The target is a bacterial DUF1579 domain-containing protein.

Target sequence: MLSFVSTAQNGSTDYEPSKDFPFGKVNPEAPKQLKDFAPLIGICDCKSETRNQDKSWAEPVNMIWKWKYIMNGLAVQDETLKEDGRHSGSIRQYSQDSARWYVHYYSSASISTTLSTWEGNKKGNDIVLYREQKAPNGMDGFYRLTFSNISDQGFNWIGEWVTRDESFSYPTWKIACIKRKK

Starting minibinder: NSEDMRKASEFLQEAFKAVAAGNVTPEEKEEFKARAGEFISIGAKQQDLNAQYLVAMSFLLGDELDAL

Computed backbone of the complex, before any changes:
Amino acid sequence: MLSFVSTAQNGSTDYEPSKDFPFGKVNPEAPKQLKDFAPLIGICDCKSETRNQDKSWAEPVNMIWKWKYIMNGLAVQDETLKEDGRHSGSIRQYSQDSARWYVHYYSSASISTTLSTWEGNKKGNDIVLYREQKAPNGMDGFYRLTFSNISDQGFNWIGEWVTRDESFSYPTWKIACIKRKK
Amino acid sequence: NSEDMRKASEFLQEAFKAVAAGNVTPEEKEEFKARAGEFISIGAKQQDLNAQYLVAMSFLLGDELDAL
Repeated sequence: MLSFVSTAQNGSTDYEPSKDFPFGKVNPEAPKQLKDFAPLIGICDCKSETRNQDKSWAEPVNMIWKWKYIMNGLAVQDETLKEDGRHSGSIRQYSQDSARWYVHYYSSASISTTLSTWEGNKKGNDIVLYREQKAPNGMDGFYRLTFSNISDQGFNWIGEWVTRDESFSYPTWKIACIKRKK
Repeated sequence: NSEDMRKASEFLQEAFKAVAAGNVTPEEKEEFKARAGEFISIGAKQQDLNAQYLVAMSFLLGDELDAL
């Protein structure tokens, strides 16, 4: 089978971050789902909160959350920069074969030879990602990440442990983001 | 850090096993609650996705112990 000629019309780096598109662009040959994160592309100023022992939300940590297309518009990468010096990022790819996003997370706070893996999809107006984790007591569940209220003005994010049927949740981390203009 | 996460994981396995077996003394109940609170506090300060599972499990342990 011959190579697709239209790939020659799209140079190998046409959709990389550049002067005209500092955060890159989606590749028109990518699965349509690569646009799921398009509203997040750019820089957000965020407030990040975790819980105190008494379950109240702790004082917010200021965080910058940067999003770009990478791999010539075939993937998404994000980076969080927090004022406490703890930084992280993920590489996000969509597989048409399995019909889902795969996300690989790395962090300056917990360096490892392996990266935690998350998977999921856009659900309605939200993006929902899961990582299955076995409880010490044998109870199965997931840590669930939800991007919500996604608009050109920003988004919200919440991380929560949930039972397998998702009937019960323990939210432990929430982030509210305001998107920078250009 | 990695060491704190390993210690938390080992503690949670021990504590949940004791709860499941019905082998929690009043003294162990208070000790388990205090240690779970310590790991929650450590995890909250890190704001790191890899720690959040253990933070959630520490909250769940606290609730299980309160139900005893």

All structures and binding effects here are model predictions, and experiments might show something different.

What happens with Q52Y and F59Q, where binder Q52 hydrogen-bonds to target T172 and F59 rests on target R51, K55 and Y170? The predicted effect is strongly negative, and no reliable pose emerges. Tyrosine may crowd its site, or glutamine may poorly replace an aromatic ring.

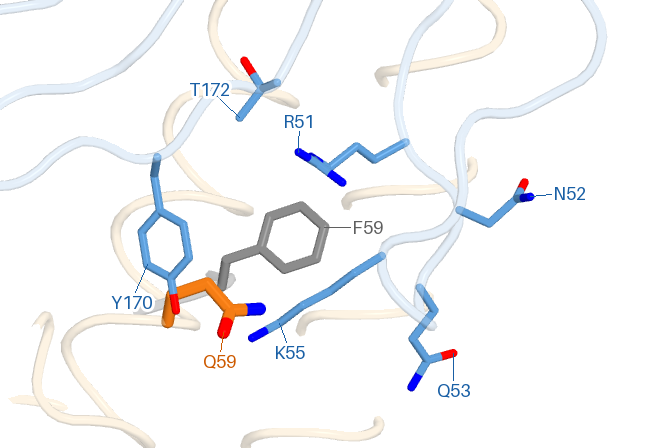
F59Q is overlaid on the earlier pose near target R51, K55 and Y170, with the old side chain gray, the new orange and target residues blue. Each close-up shows one of several predicted models, with close polar atoms joined by dashes; the text counts only contacts that most of the models share.

What does G62R do at a position in the binder's third helix with no steady target contact? Its predicted effect is positive, and it enters the working design. R62 hydrogen-bonds to the backbone of target Q53, so the added reach probably helps.

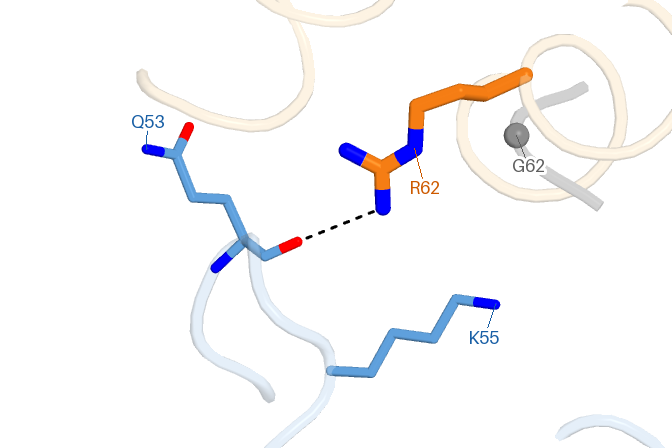
G62R is shown with target Q53 and K55.

How does Q52M fare alone, replacing a glutamine that touches target T50 and W173 and hydrogen-bonds to T172? The predicted effect is strongly negative, with no dependable pose. Methionine cannot supply glutamine's polar bond, which may matter in this particular sequence.

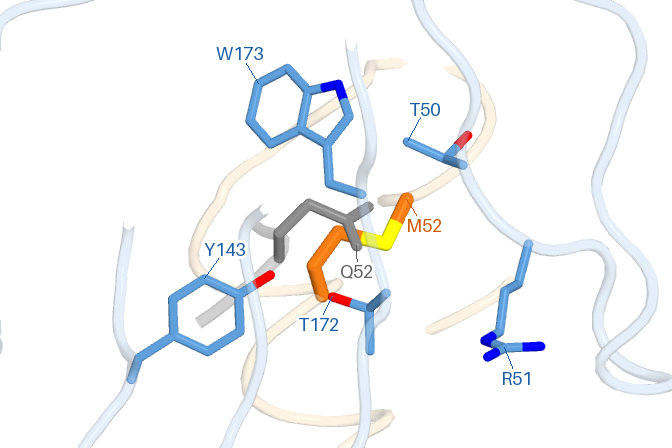
Q52M is overlaid on the earlier pose near target T50, T172 and W173.

Binder S2 grazes target S110 and I111, I40 meets target Q53, and M57 meets target Q133, so what follows from S2A, I40Y and M57Q? A large negative effect is predicted. Y40 and Q57 keep the same partners, while binder Q46 loses a hydrogen bond to target R86. The contacts leave the size of the drop unexplained.

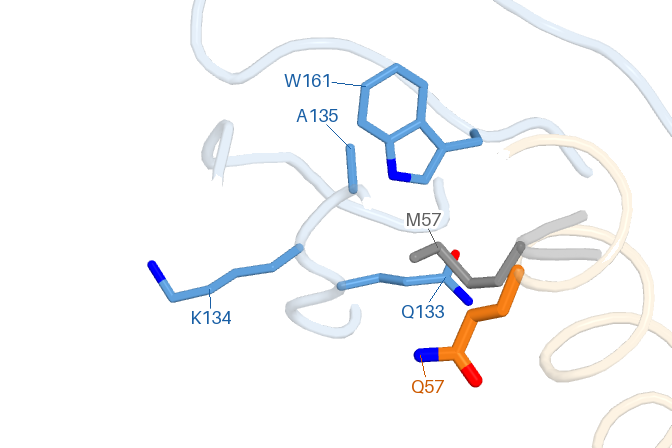
M57Q is shown with target Q133, A135 and W161.

What about Q47D and Y53F, where binder loop residue Q47 hydrogen-bonds to target S48, K82 and W173, and Y53 to the backbone of target E132? The predicted effect is positive, and both are kept. D47 touches target K82 and W173 but loses those bonds and approaches the like-charged D84. F53 lies against target Q133, K134 and W161, and binder G37 and S41 gain hydrogen bonds to target Q53, which may compensate.

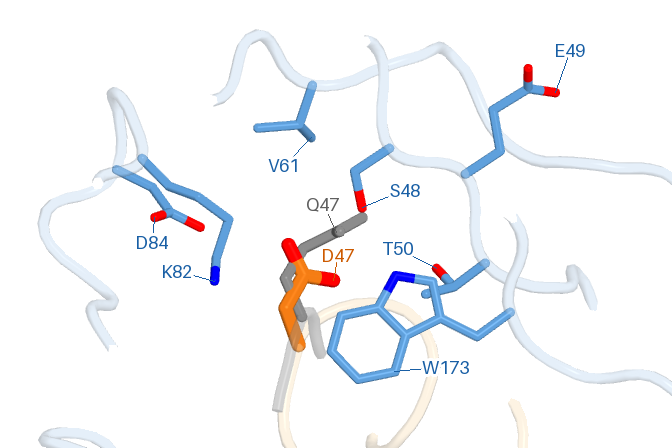
Q47D is shown with target S48, K82, D84 and W173.

How do L12Y, S41A, R62V and D63E fare, given that L12 grazes target P136, S41 and R62 hydrogen-bond to target Q53, and D63 pairs with target K55? This round's predicted effect is strongly negative. Y12 rests on target P136 and E63 preserves the salt bridge, but binder positions 37, 41 and 62 all stop bonding to target Q53, a plausible cause.

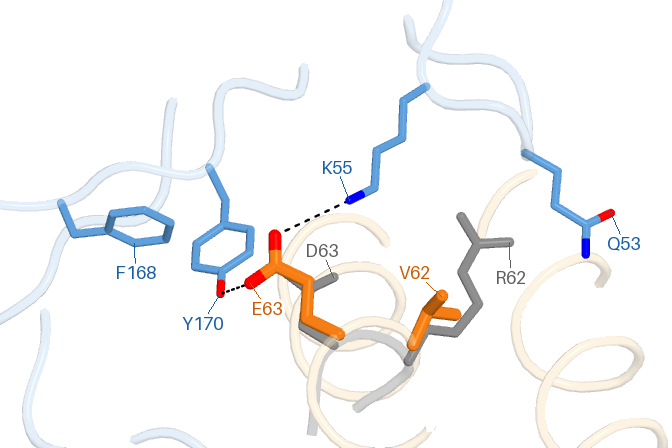
D63E and R62V are shown with target Q53, K55 and Y170.

What does D47Q do alone, replacing the aspartate that touches target K82 and W173 near D84? The predicted effect is negative, so D47 stays. Glutamine regains its hydrogen bonds, but binder S41 loses its bond to target Q53, and the binder K45 backbone switches from target R86 to T50. Better local contacts may come at a cost to the second helix.

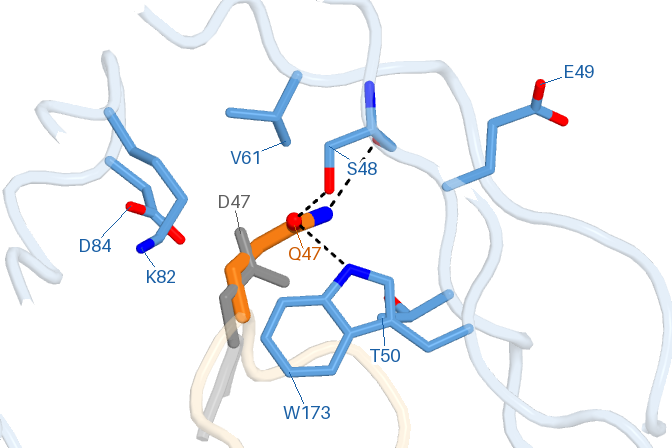
D47Q is shown with target S48, K82, D84 and W173.

With F16 against target P136 and N137, I40 against target Q53 and L60 against target Y170, what comes of F16H, I40N and L60A? Together they have a strongly negative predicted effect. H16 shifts to target G138 and M139, N40 keeps its partner, and A60 only brushes target M139. Lost hydrophobic surface is a likely reason.

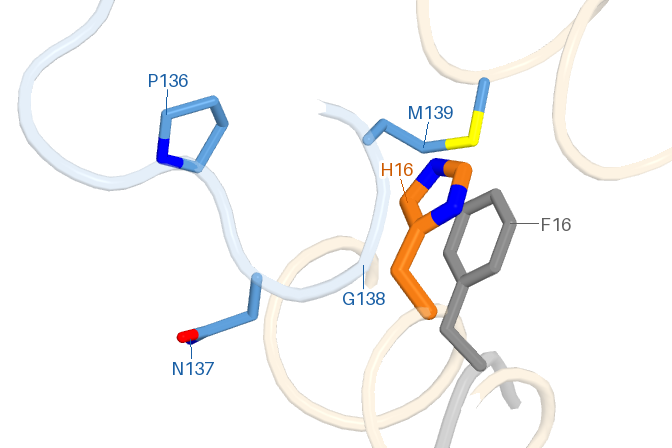
F16H is shown with target P136, N137, G138 and M139.

What follows from F16R, S41Q, F59A and L60I, where F16 covers target P136 and N137, S41 bonds to target Q53, and F59 and L60 share target Y170? The effect is predicted to be strongly negative. R16 and I60 meet target M139, Q41 loses the bond, and A59 keeps target Y170 but gives up R51 and K55. Removing two aromatic rings may contribute.

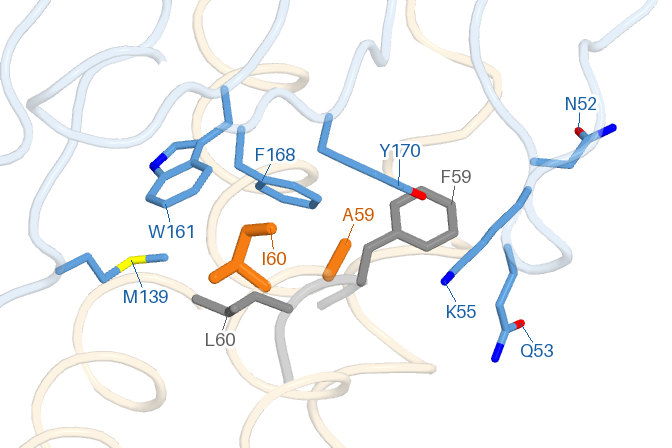
L60I and F59A are shown with target K55, M139, W161 and Y170.

How do K45P, D47E and L49I fare, when the K45 backbone bonds to target R86, D47 touches target K82, and L49 sits among target Y105, W118, L145, W157 and W173? The predicted effect is strongly negative, and the binder cannot be placed with confidence. Proline may distort the second helix, or isoleucine's early branch may fit the pocket poorly.

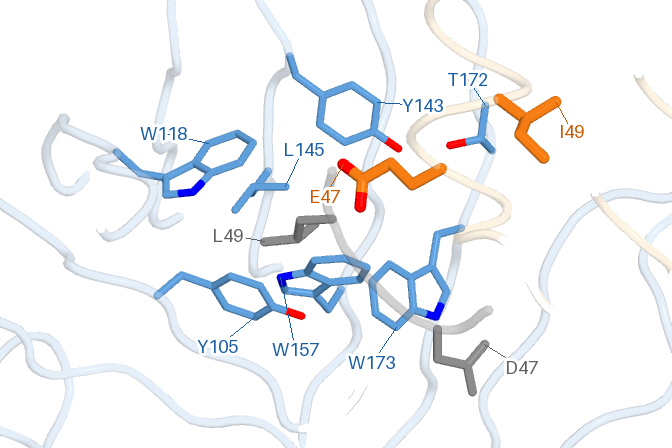
D47E and L49I are overlaid on the earlier pose near target Y105, W118, W157 and W173.

What about F16E, L49F, V55T and E64M, where F16 meets target P136, L49 fills that pocket, V55 touches target T172 and E64 hydrogen-bonds to target N137? A strongly negative effect is predicted. E16 still meets target P136 and F49 keeps leucine's packing partners, but T55 loses its contact and M64 its bond. Phenylalanine may be too bulky, though this round cannot isolate it.

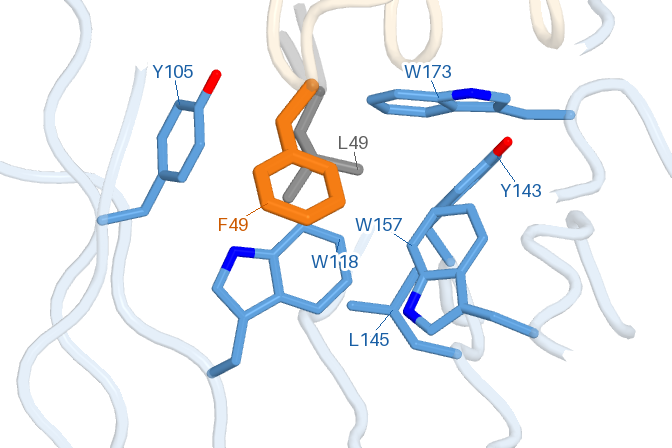
L49F is shown with target Y105, W118, L145, W157 and W173.

What do S41D, Q46E, D47Q and Q52M do, given that S41 bonds to target Q53, Q46 grazes target R86, D47 sits near target D84 and Q52 bonds to target T172? The predicted effect is positive, and all four join the working design. D41 both bonds to and presses against target Q53, E46 lies near the basic target K82 and R86, Q47 bonds to target S48, and M52 nestles against target Y143, T172 and W173. D47Q and Q52M each hurt alone earlier, so their value apparently depends on the surrounding sequence.

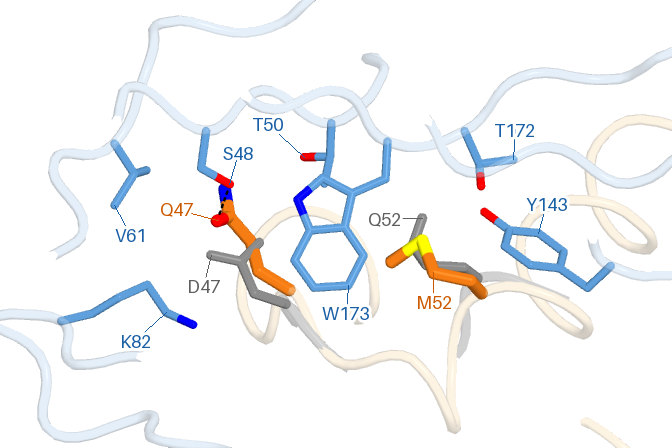
D47Q and Q52M are shown with target S48, Y143, T172 and W173.

How do G43L, F53Y and L54Y fare, where G43 brushes target T50, F53 meets target Q133, K134 and W161, and L54 has no steady partner? Their predicted effect is positive, and all three carry forward. Y53 hydrogen-bonds to the backbone of target K134, while L43 and Y54 make no steady target contact. Binder D41 adds a bond to the backbone of target Q53, and these gains may outweigh the lost salt bridge between binder D63 and target K55.

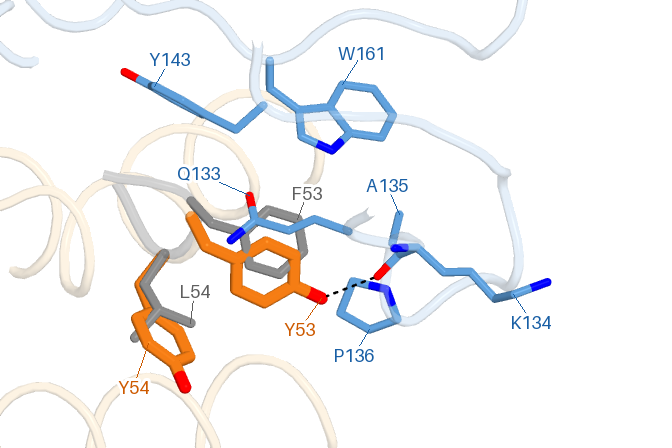
F53Y and L54Y are shown with target Q133, K134 and W161.

With Q47 bonded to target S48, N50 bonded to target S110 and S116, and V55 against target T172, what comes of Q47Y, N50P and V55M? The predicted effect is strongly negative, leaving no trustworthy pose. Proline cannot make asparagine's side-chain bonds, and the two larger residues may crowd the interface.

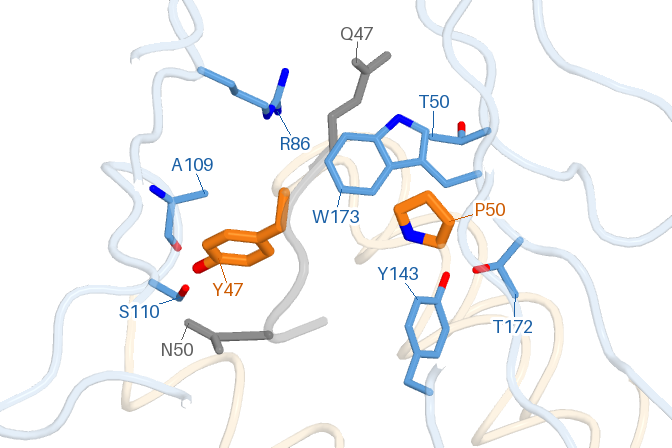
Q47Y and N50P are overlaid on the earlier pose near target T50, S110 and W173.

What follows from E38D, Q47M and E64Q, where E38 grazes target Q53, Q47 bonds to target S48 and E64 grazes target N137? The predicted effect is roughly neutral, and the working design stands. M47 loses the bond but still touches target V61, K82 and W173, while Q64 hydrogen-bonds to target N137. Gains and losses may cancel.

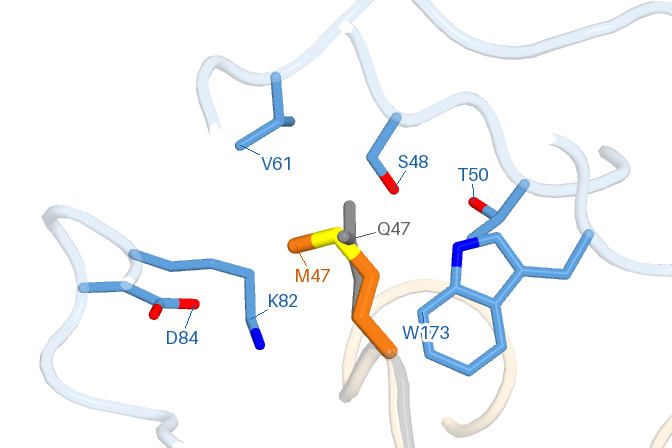
Q47M is shown with target S48, V61, K82 and W173.

What about D41N, F59A, L60A and E64D, when D41 bonds to target Q53, F59 and L60 lie on target Y170, and E64 brushes target N137? A large negative effect is predicted, with no reliable pose. The two alanines probably remove too much hydrophobic surface, although the other substitutions may share the blame.

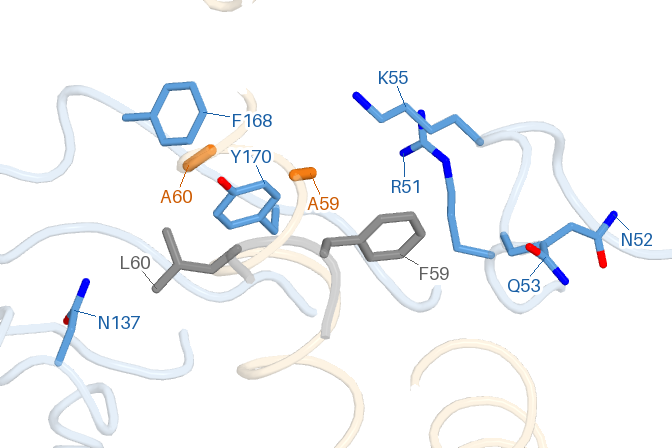
F59A and L60A are overlaid on the earlier pose near target R51, K55 and Y170.

How do Q13L, I40M, Q47G and L60R fare, where the old residues respectively graze target P136, touch target Q53, bond to target S48 and rest on target Y170? The predicted effect is strongly negative, and the binder's placement is uncertain. Glycine may loosen the loop, and arginine may put charge where a nonpolar side chain fits better.

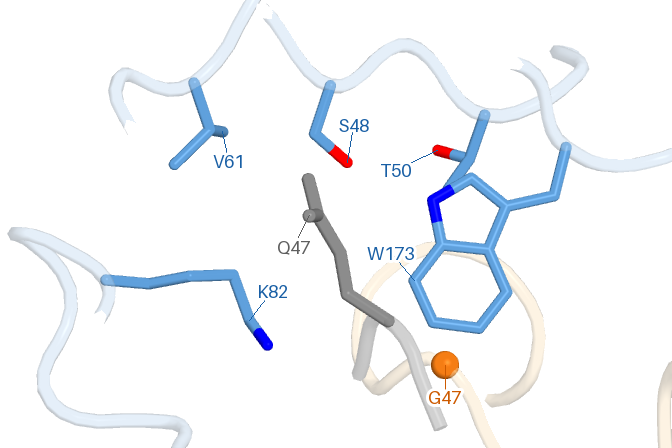
Q47G is overlaid on the earlier pose near target S48, V61, K82 and W173.

The best design is the one completed by G43L, F53Y and L54Y, and it is predicted to be far better than the start. Its net substitutions are S41D, G43L, Q46E, Q52M, L54Y and G62R.

Final sequence: NSEDMRKASEFLQEAFKAVAAGNVTPEEKEEFKARAGEFIDILAKEQDLNAMYYVAMSFLLRDELDAL

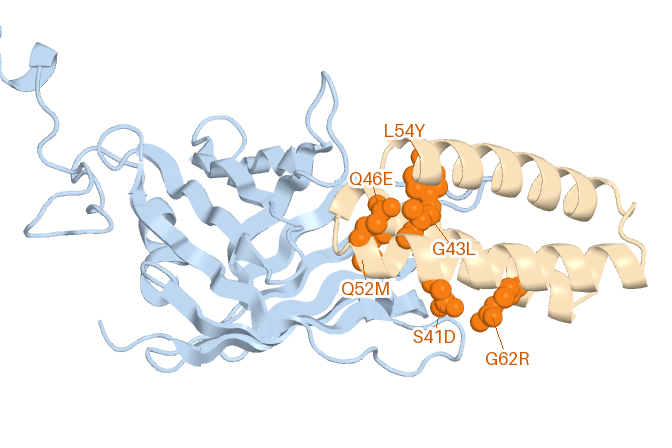
The final complex shows the target in pale blue and the binder in pale orange, with side chains that differ from the start as orange spheres.

The predictions favor a binder with leucine at 49 in the target's aromatic pocket, flanked by polar D48 and N50, which hydrogen-bond to target Y105 and nearby serines. They also favor hydrophobic F16 on target P136 and N137, and F59 and L60 on target Y170. Target Q53 is best met by hydrogen bonds from binder D41, R62 and the G37 backbone, with arginine at 62 supported by a single substitution.

Other binder positions depend on context. Position 47 accommodates glutamine, aspartate or methionine, position 53 takes tyrosine or phenylalanine, and methionine at 52 is favored only alongside other changes. The predictions disfavor designs that shrink F59 or L60, make F16 polar, reshape L49, put proline at 45 or 50, or give up the bonds to target Q53, though each of these warnings comes from substitutions made in combination.